The starting design was a 63-residue minibinder with three helices, modelled against a largely helical surface of a SEL1-like repeat protein from Gammaproteobacteria. All structures and binding effects described here were computed, and none was measured in a laboratory.

Target sequence: MFGIFKKKVDLTDLSKITDKDLKILQKTKSGNEFGRIIREAAFAGSVDCQTFISMASLLHLDSYENKDYPQEVEETFTTFTTMAAENNDIGSQFNLAKFYLNKVDLSDGKLHQSDHKYLKQAEFWYEKAAQNGDLNSQKALEDCEELFRMAV

Starting binder: MKMSKKFMEAFKYYQKRKNFKEISELALQYLKGLIEGEEVPEEVKERLKEIYDDLYEIYKEHS

Computed backbone of the complex, before any changes:
Amino acid sequence: MFGIFKKKVDLTDLSKITDKDLKILQKTKSGNEFGRIIREAAFAGSVDCQTFISMASLLHLDSYENKDYPQEVEETFTTFTTMAAENNDIGSQFNLAKFYLNKVDLSDGKLHQSDHKYLKQAEFWYEKAAQNGDLNSQKALEDCEELFRMAV
Amino acid sequence: MKMSKKFMEAFKYYQKRKNFKEISELALQYLKGLIEGEEVPEEVKERLKEIYDDLYEIYKEHS
Repeated sequence: MFGIFKKKVDLTDLSKITDKDLKILQKTKSGNEFGRIIREAAFAGSVDCQTFISMASLLHLDSYENKDYPQEVEETFTTFTTMAAENNDIGSQFNLAKFYLNKVDLSDGKLHQSDHKYLKQAEFWYEKAAQNGDLNSQKALEDCEELFRMAV
Repeated sequence: MKMSKKFMEAFKYYQKRKNFKEISELALQYLKGLIEGEEVPEEVKERLKEIYDDLYEIYKEHS
């Protein structure tokens, strides 16, 4: 008697899910089950799942103009991009910093108090990325420091 | 090519990853799901189609 084994992903420790596992899961699970598993794996500590969700949500956010993002998509982006950035993923650190910087509204030439939190978050993550060798983040950090001169 | 500067800057970091091909394949399927579904407005779908085409061209260059 011959059994046929499908490719199977070990789901006993979701923190270990990799991008190759995601390809298998995408082919073998329903869309709802796939989405649930990658989200749970990202929360469990899988950096590959965290970065996939970060990239997917960023692409989704890029389809909205004037930063009128659906709150759910924005929260998905910030949650999982922060997790990846905390795991020292340089791209996630840069993208998270840039996301916060883009929340600063300078249309009237002033840095408003309500935006200080965003600028501080941008500086923090640009500094992390720069410390990890990202030259784009070093440049962006200099720009953030210049923006504090617009505070009145 | 009509990708936004924001998209291109972010994407350079994803292109450097060893798993870029794999995550791009997954991302293309995600975008297709949004385009074909009913969860987003039609004007968002038009921009998503542009993003899909740009990602697909980048993905092909890495294949």

On the binder's first helix, Y13 lay against target F94, Y14 against target M55, and R17 paired with target D48 and D89. The second helix set L26 among target L22, F34 and F52, while the third ran past target L59, S63 and Y64. Each variant was compared with the parent sequence, meaning the best design up to that point.

The first substitution, L to S at position 48 in the third helix, was predicted to make binding much stronger. Leucine had rested against target S63, whereas serine hydrogen-bonded to target H60. The binder also shifted, bringing its Y14 against target T51 and F52, so the smaller side chain may have let the whole bundle settle better. S48 was carried forward.

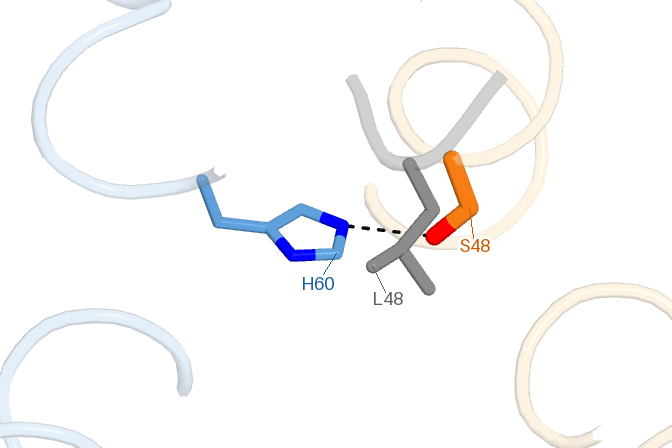
L to S at position 48 beside target H60, with the old binder laid onto the new pose (old side chain gray, new one orange, target blue). In every panel, a dashed line is a polar contact in that particular model; the text goes by what most predictions agree on, which may be fewer bonds.

Judged against the parent sequence, the variant with E to K at position 36 had a far looser predicted hold. This second-helix glutamate had hydrogen-bonded to the backbone of target N32. Lysine reverses the charge and cannot accept such a bond, which may explain why no reliable pose emerged.

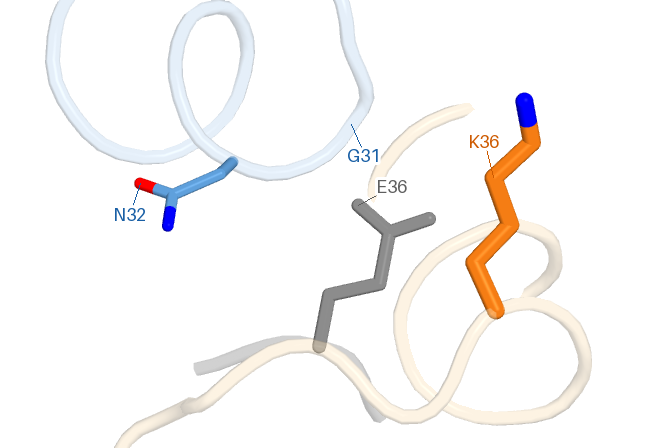
E to K at position 36, overlaid on the parent's pose near target G31 and N32.

When Y to W at position 13 was introduced, modelled binding was essentially unchanged, and tyrosine stayed. It had packed against target I90, G91, F94 and D134 and hydrogen-bonded to D134 and N136. Tryptophan lay against target G91 and N95 without those bonds, suggesting that an aromatic face mattered more than the hydroxyl.

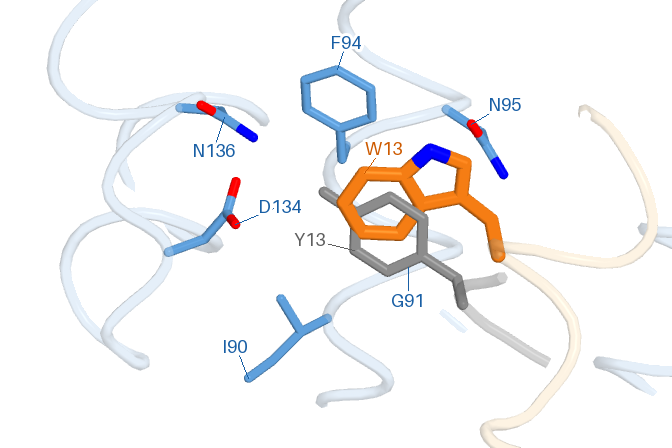
Y to W at position 13 among target G91, F94, N95 and D134.

After Q to G at position 29 and R to K at position 47, predicted affinity was much lower. In the second helix, glycine gave up glutamine's hydrogen bonds to the target backbone and only grazed target Q26, G31 and F34. In the third, lysine preserved arginine's packing but lost its hydrogen bonds to target S63. This pair alone could not show which loss mattered.

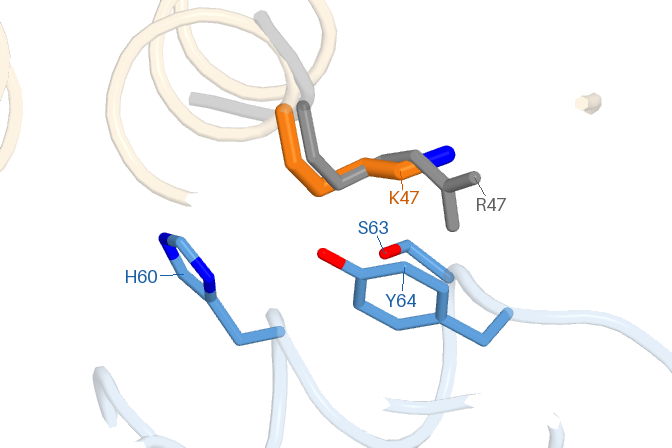
R to K at position 47 beside target H60, S63 and Y64.

The computed effect of I to R at position 51 was strongly detrimental. Isoleucine had seated the third helix against target L59, H60 and S63, and with arginine the binder could not be placed with confidence. A long, charged side chain probably fitted poorly against that partly nonpolar patch.

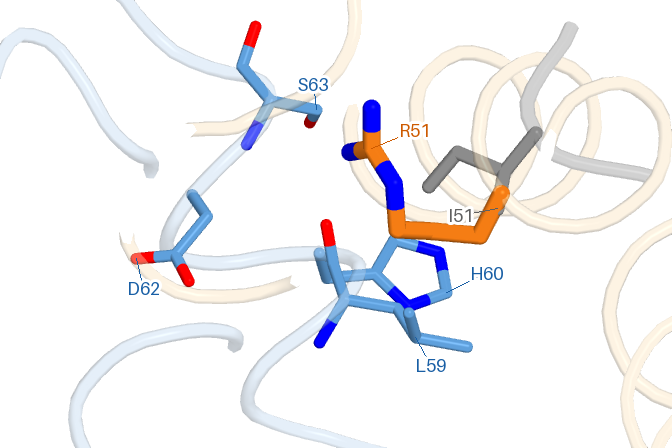
I to R at position 51, overlaid on the parent's pose near target L59, H60 and S63.

Together, K to H at position 2 and Y to F at position 13 were predicted to make little difference, and neither was kept. Binder position 2, in a loop, went from brushing target E65 to having no consistent partner. Phenylalanine lacked tyrosine's hydrogen bonds but still covered target G91 and F94, again pointing to the ring as the useful part.

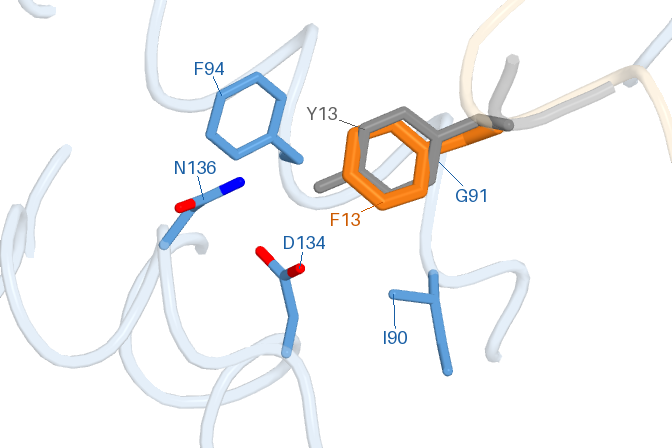
Y to F at position 13 with target G91, F94, D134 and N136.

With R to A at position 47, the modelled hold was neither firmer nor looser, so arginine remained. Alanine retained contact with target Y64 while giving up H60 and S63. Arginine's hydrogen bonds therefore seemed dispensable, which cast suspicion on the glycine in the earlier pair.

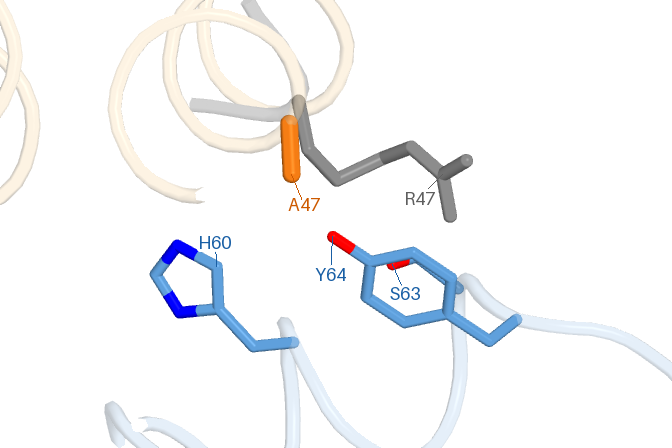
R to A at position 47 beside target H60, S63 and Y64.

When F to V at position 7 and A to E at position 27 were introduced, predicted binding improved greatly. On the first helix, valine touched target L59 as phenylalanine had. On the second, alanine had scarcely reached the target, whereas glutamate lay against its A56 and L59, presumably using the nonpolar stem of the side chain. That added packing was a plausible cause, but neither substitution was tested alone. Both entered the parent sequence.

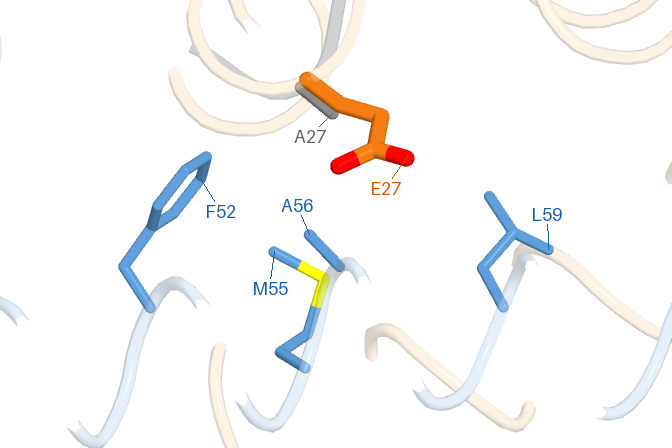
A to E at position 27 among target F52, M55, A56 and L59.

After Y to V at position 14 and R to N at position 17, expected affinity was far lower, and no dependable pose was found. Tyrosine had covered target T51, F52 and M55 and hydrogen-bonded to D19, while arginine had formed salt bridges with target D19, D48 and D89. The shorter replacements probably cost the first helix both packing and charge pairing, in unknown proportions.

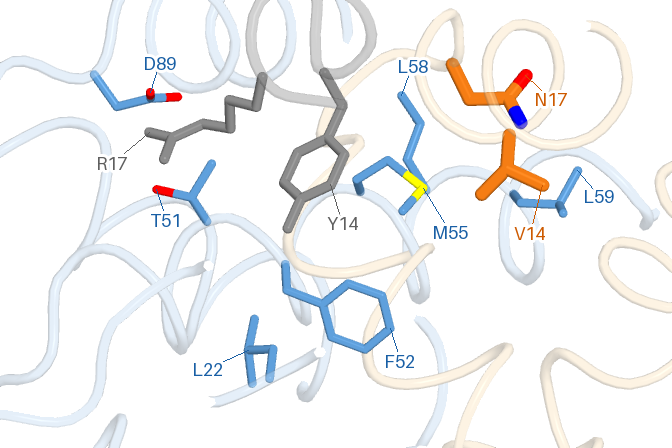
Y to V at position 14 and R to N at position 17, overlaid on the parent's pose near target T51, F52, M55 and D89.

The predicted effect of Y to E at position 13 was severely detrimental. Glutamate found no stable partner where tyrosine had met target G91, F94 and D134, and binder A10 lost touch with target L58 and L59. Removing the ring likely mattered, and repulsion from target D134 may have added to the cost.

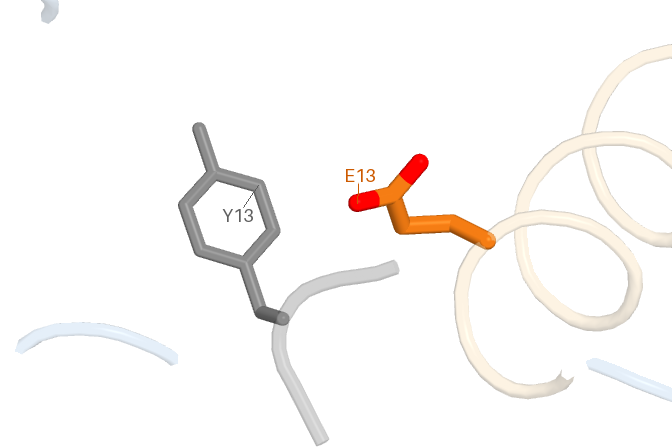
Y to E at position 13, with the old binder laid onto the new pose.

Changing E to D at position 43 was predicted to leave binding about the same, and glutamate was retained. This third-helix residue had leaned on target P70, while the shorter aspartate only skimmed target Y64 and P70. That loop contact apparently contributed little.

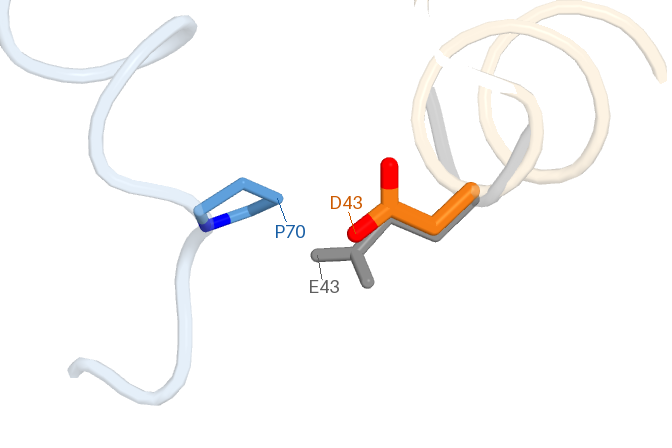
E to D at position 43 beside target P70.

Against the parent sequence, Q to G at position 29 alone gave a much looser computed hold. Glutamine's packing with target G31 and F34 disappeared, as did its hydrogen bond to the backbone of target K29, leaving faint contact with target Q26. Glycine may also have destabilized the helix. This substitution could thus account for the earlier paired loss, although the parent had since changed.

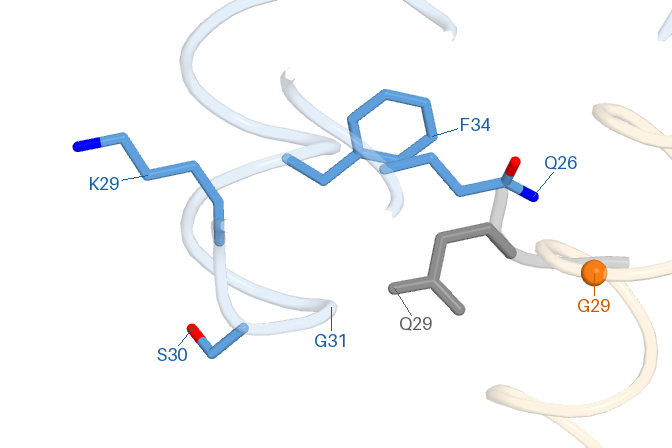
Q to G at position 29 near target Q26, K29, G31 and F34.

When R to L at position 17 was introduced, modelled binding weakened. Leucine touched target D19 but could not reproduce arginine's salt bridges with target D19, D48 and D89. Binder K16 picked up a bridge to target D48, apparently too little compensation in so acidic a neighborhood.

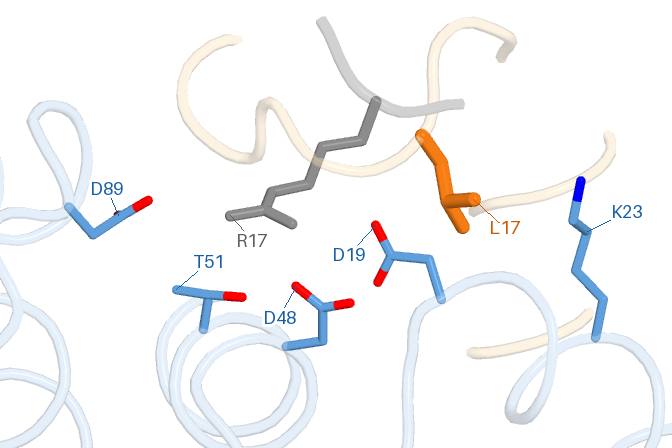
R to L at position 17 among target D19, D48, T51 and D89.

After Q to H at position 29, predicted affinity was about the same, and glutamine stayed. Histidine preserved the packing against target Q26, G31 and F34 and hydrogen-bonded to the target backbone at Q26, K29 and G31. A polar side chain of similar reach seemed sufficient, and the extra bonds brought no evident gain.

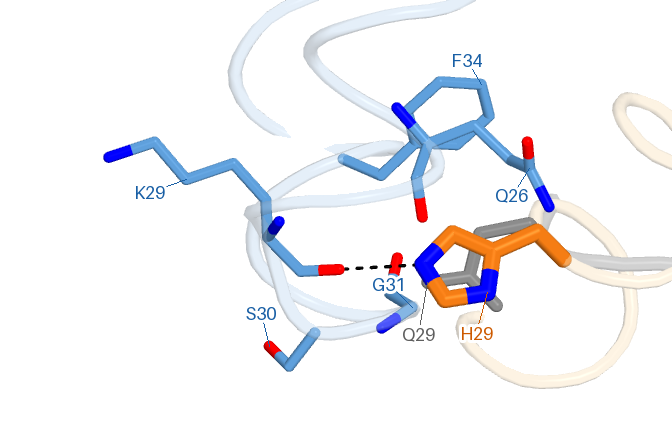
Q to H at position 29 beside target Q26, K29, S30, G31 and F34.

The computed effect of L to W at position 26 was highly unfavorable. This second-helix leucine had nestled among target L22, Q26, F34 and F52, and with tryptophan no convincing pose was obtained. The much larger ring was probably too bulky for that mostly hydrophobic pocket.

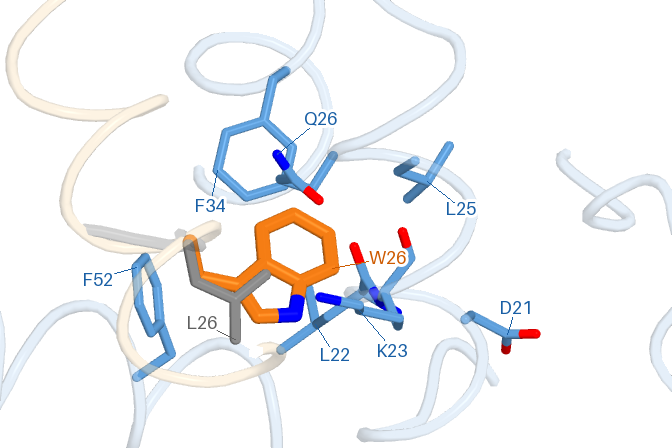
L to W at position 26, overlaid on the parent's pose near target L22, Q26, F34 and F52.

Together, Q to S at position 29 and I to L at position 51 were predicted to make binding weaker. Serine reached only target F34 and lost the backbone hydrogen bond, while leucine kept target H60 and S63 but lost L59. Either the shorter reach or the altered branching could have been responsible.

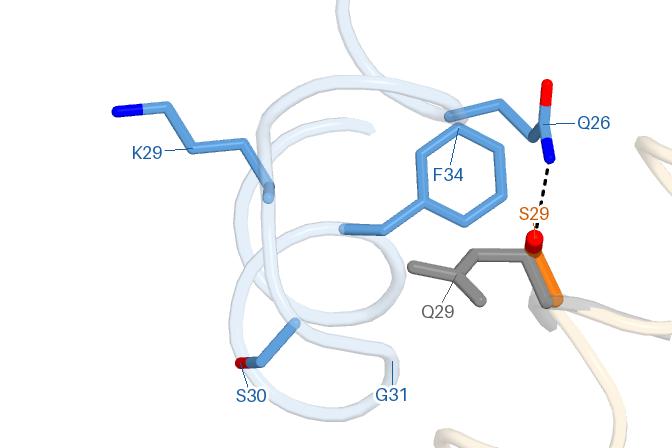
Q to S at position 29 near target Q26, K29, G31 and F34.

The best design overall carried F to V at position 7, A to E at position 27 and L to S at position 48. It was predicted to bind far better than the start, with a confidently modelled interface.

Final binder: MKMSKKVMEAFKYYQKRKNFKEISELELQYLKGLIEGEEVPEEVKERSKEIYDDLYEIYKEHS

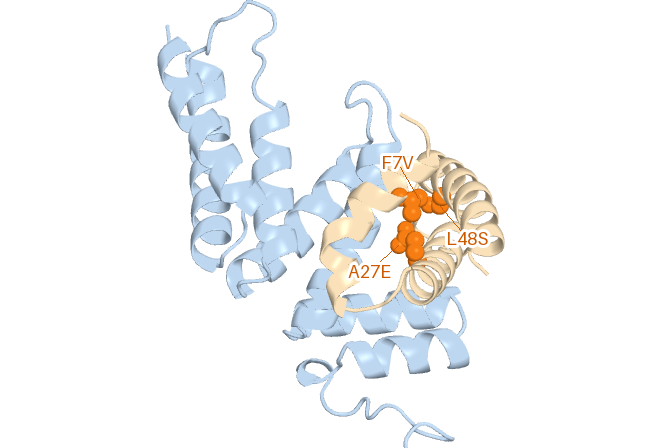
The final complex, with the target pale blue, the binder pale orange and the side chains that differ from the start as orange spheres.

For this target, the predictions favored a first helix with an aromatic ring at position 13 against target G91, and arginine at 17 among the target's aspartates. Binder Y14 over target F52 and M55 also looked important, though it was changed only in a pair. On the second helix they favored leucine at 26, a polar residue with the reach of glutamine or histidine at 29, and glutamate over lysine at 36. Valine at 7 and glutamate at 27 were favored together. The third helix did best with a small, polar serine at 48 and isoleucine at 51, while positions 43 and 47 tolerated shorter side chains. The predictions argued against glutamate at 13, loss of the positive charge at 17, tryptophan's bulk at 26, glycine at 29 and arginine at 51.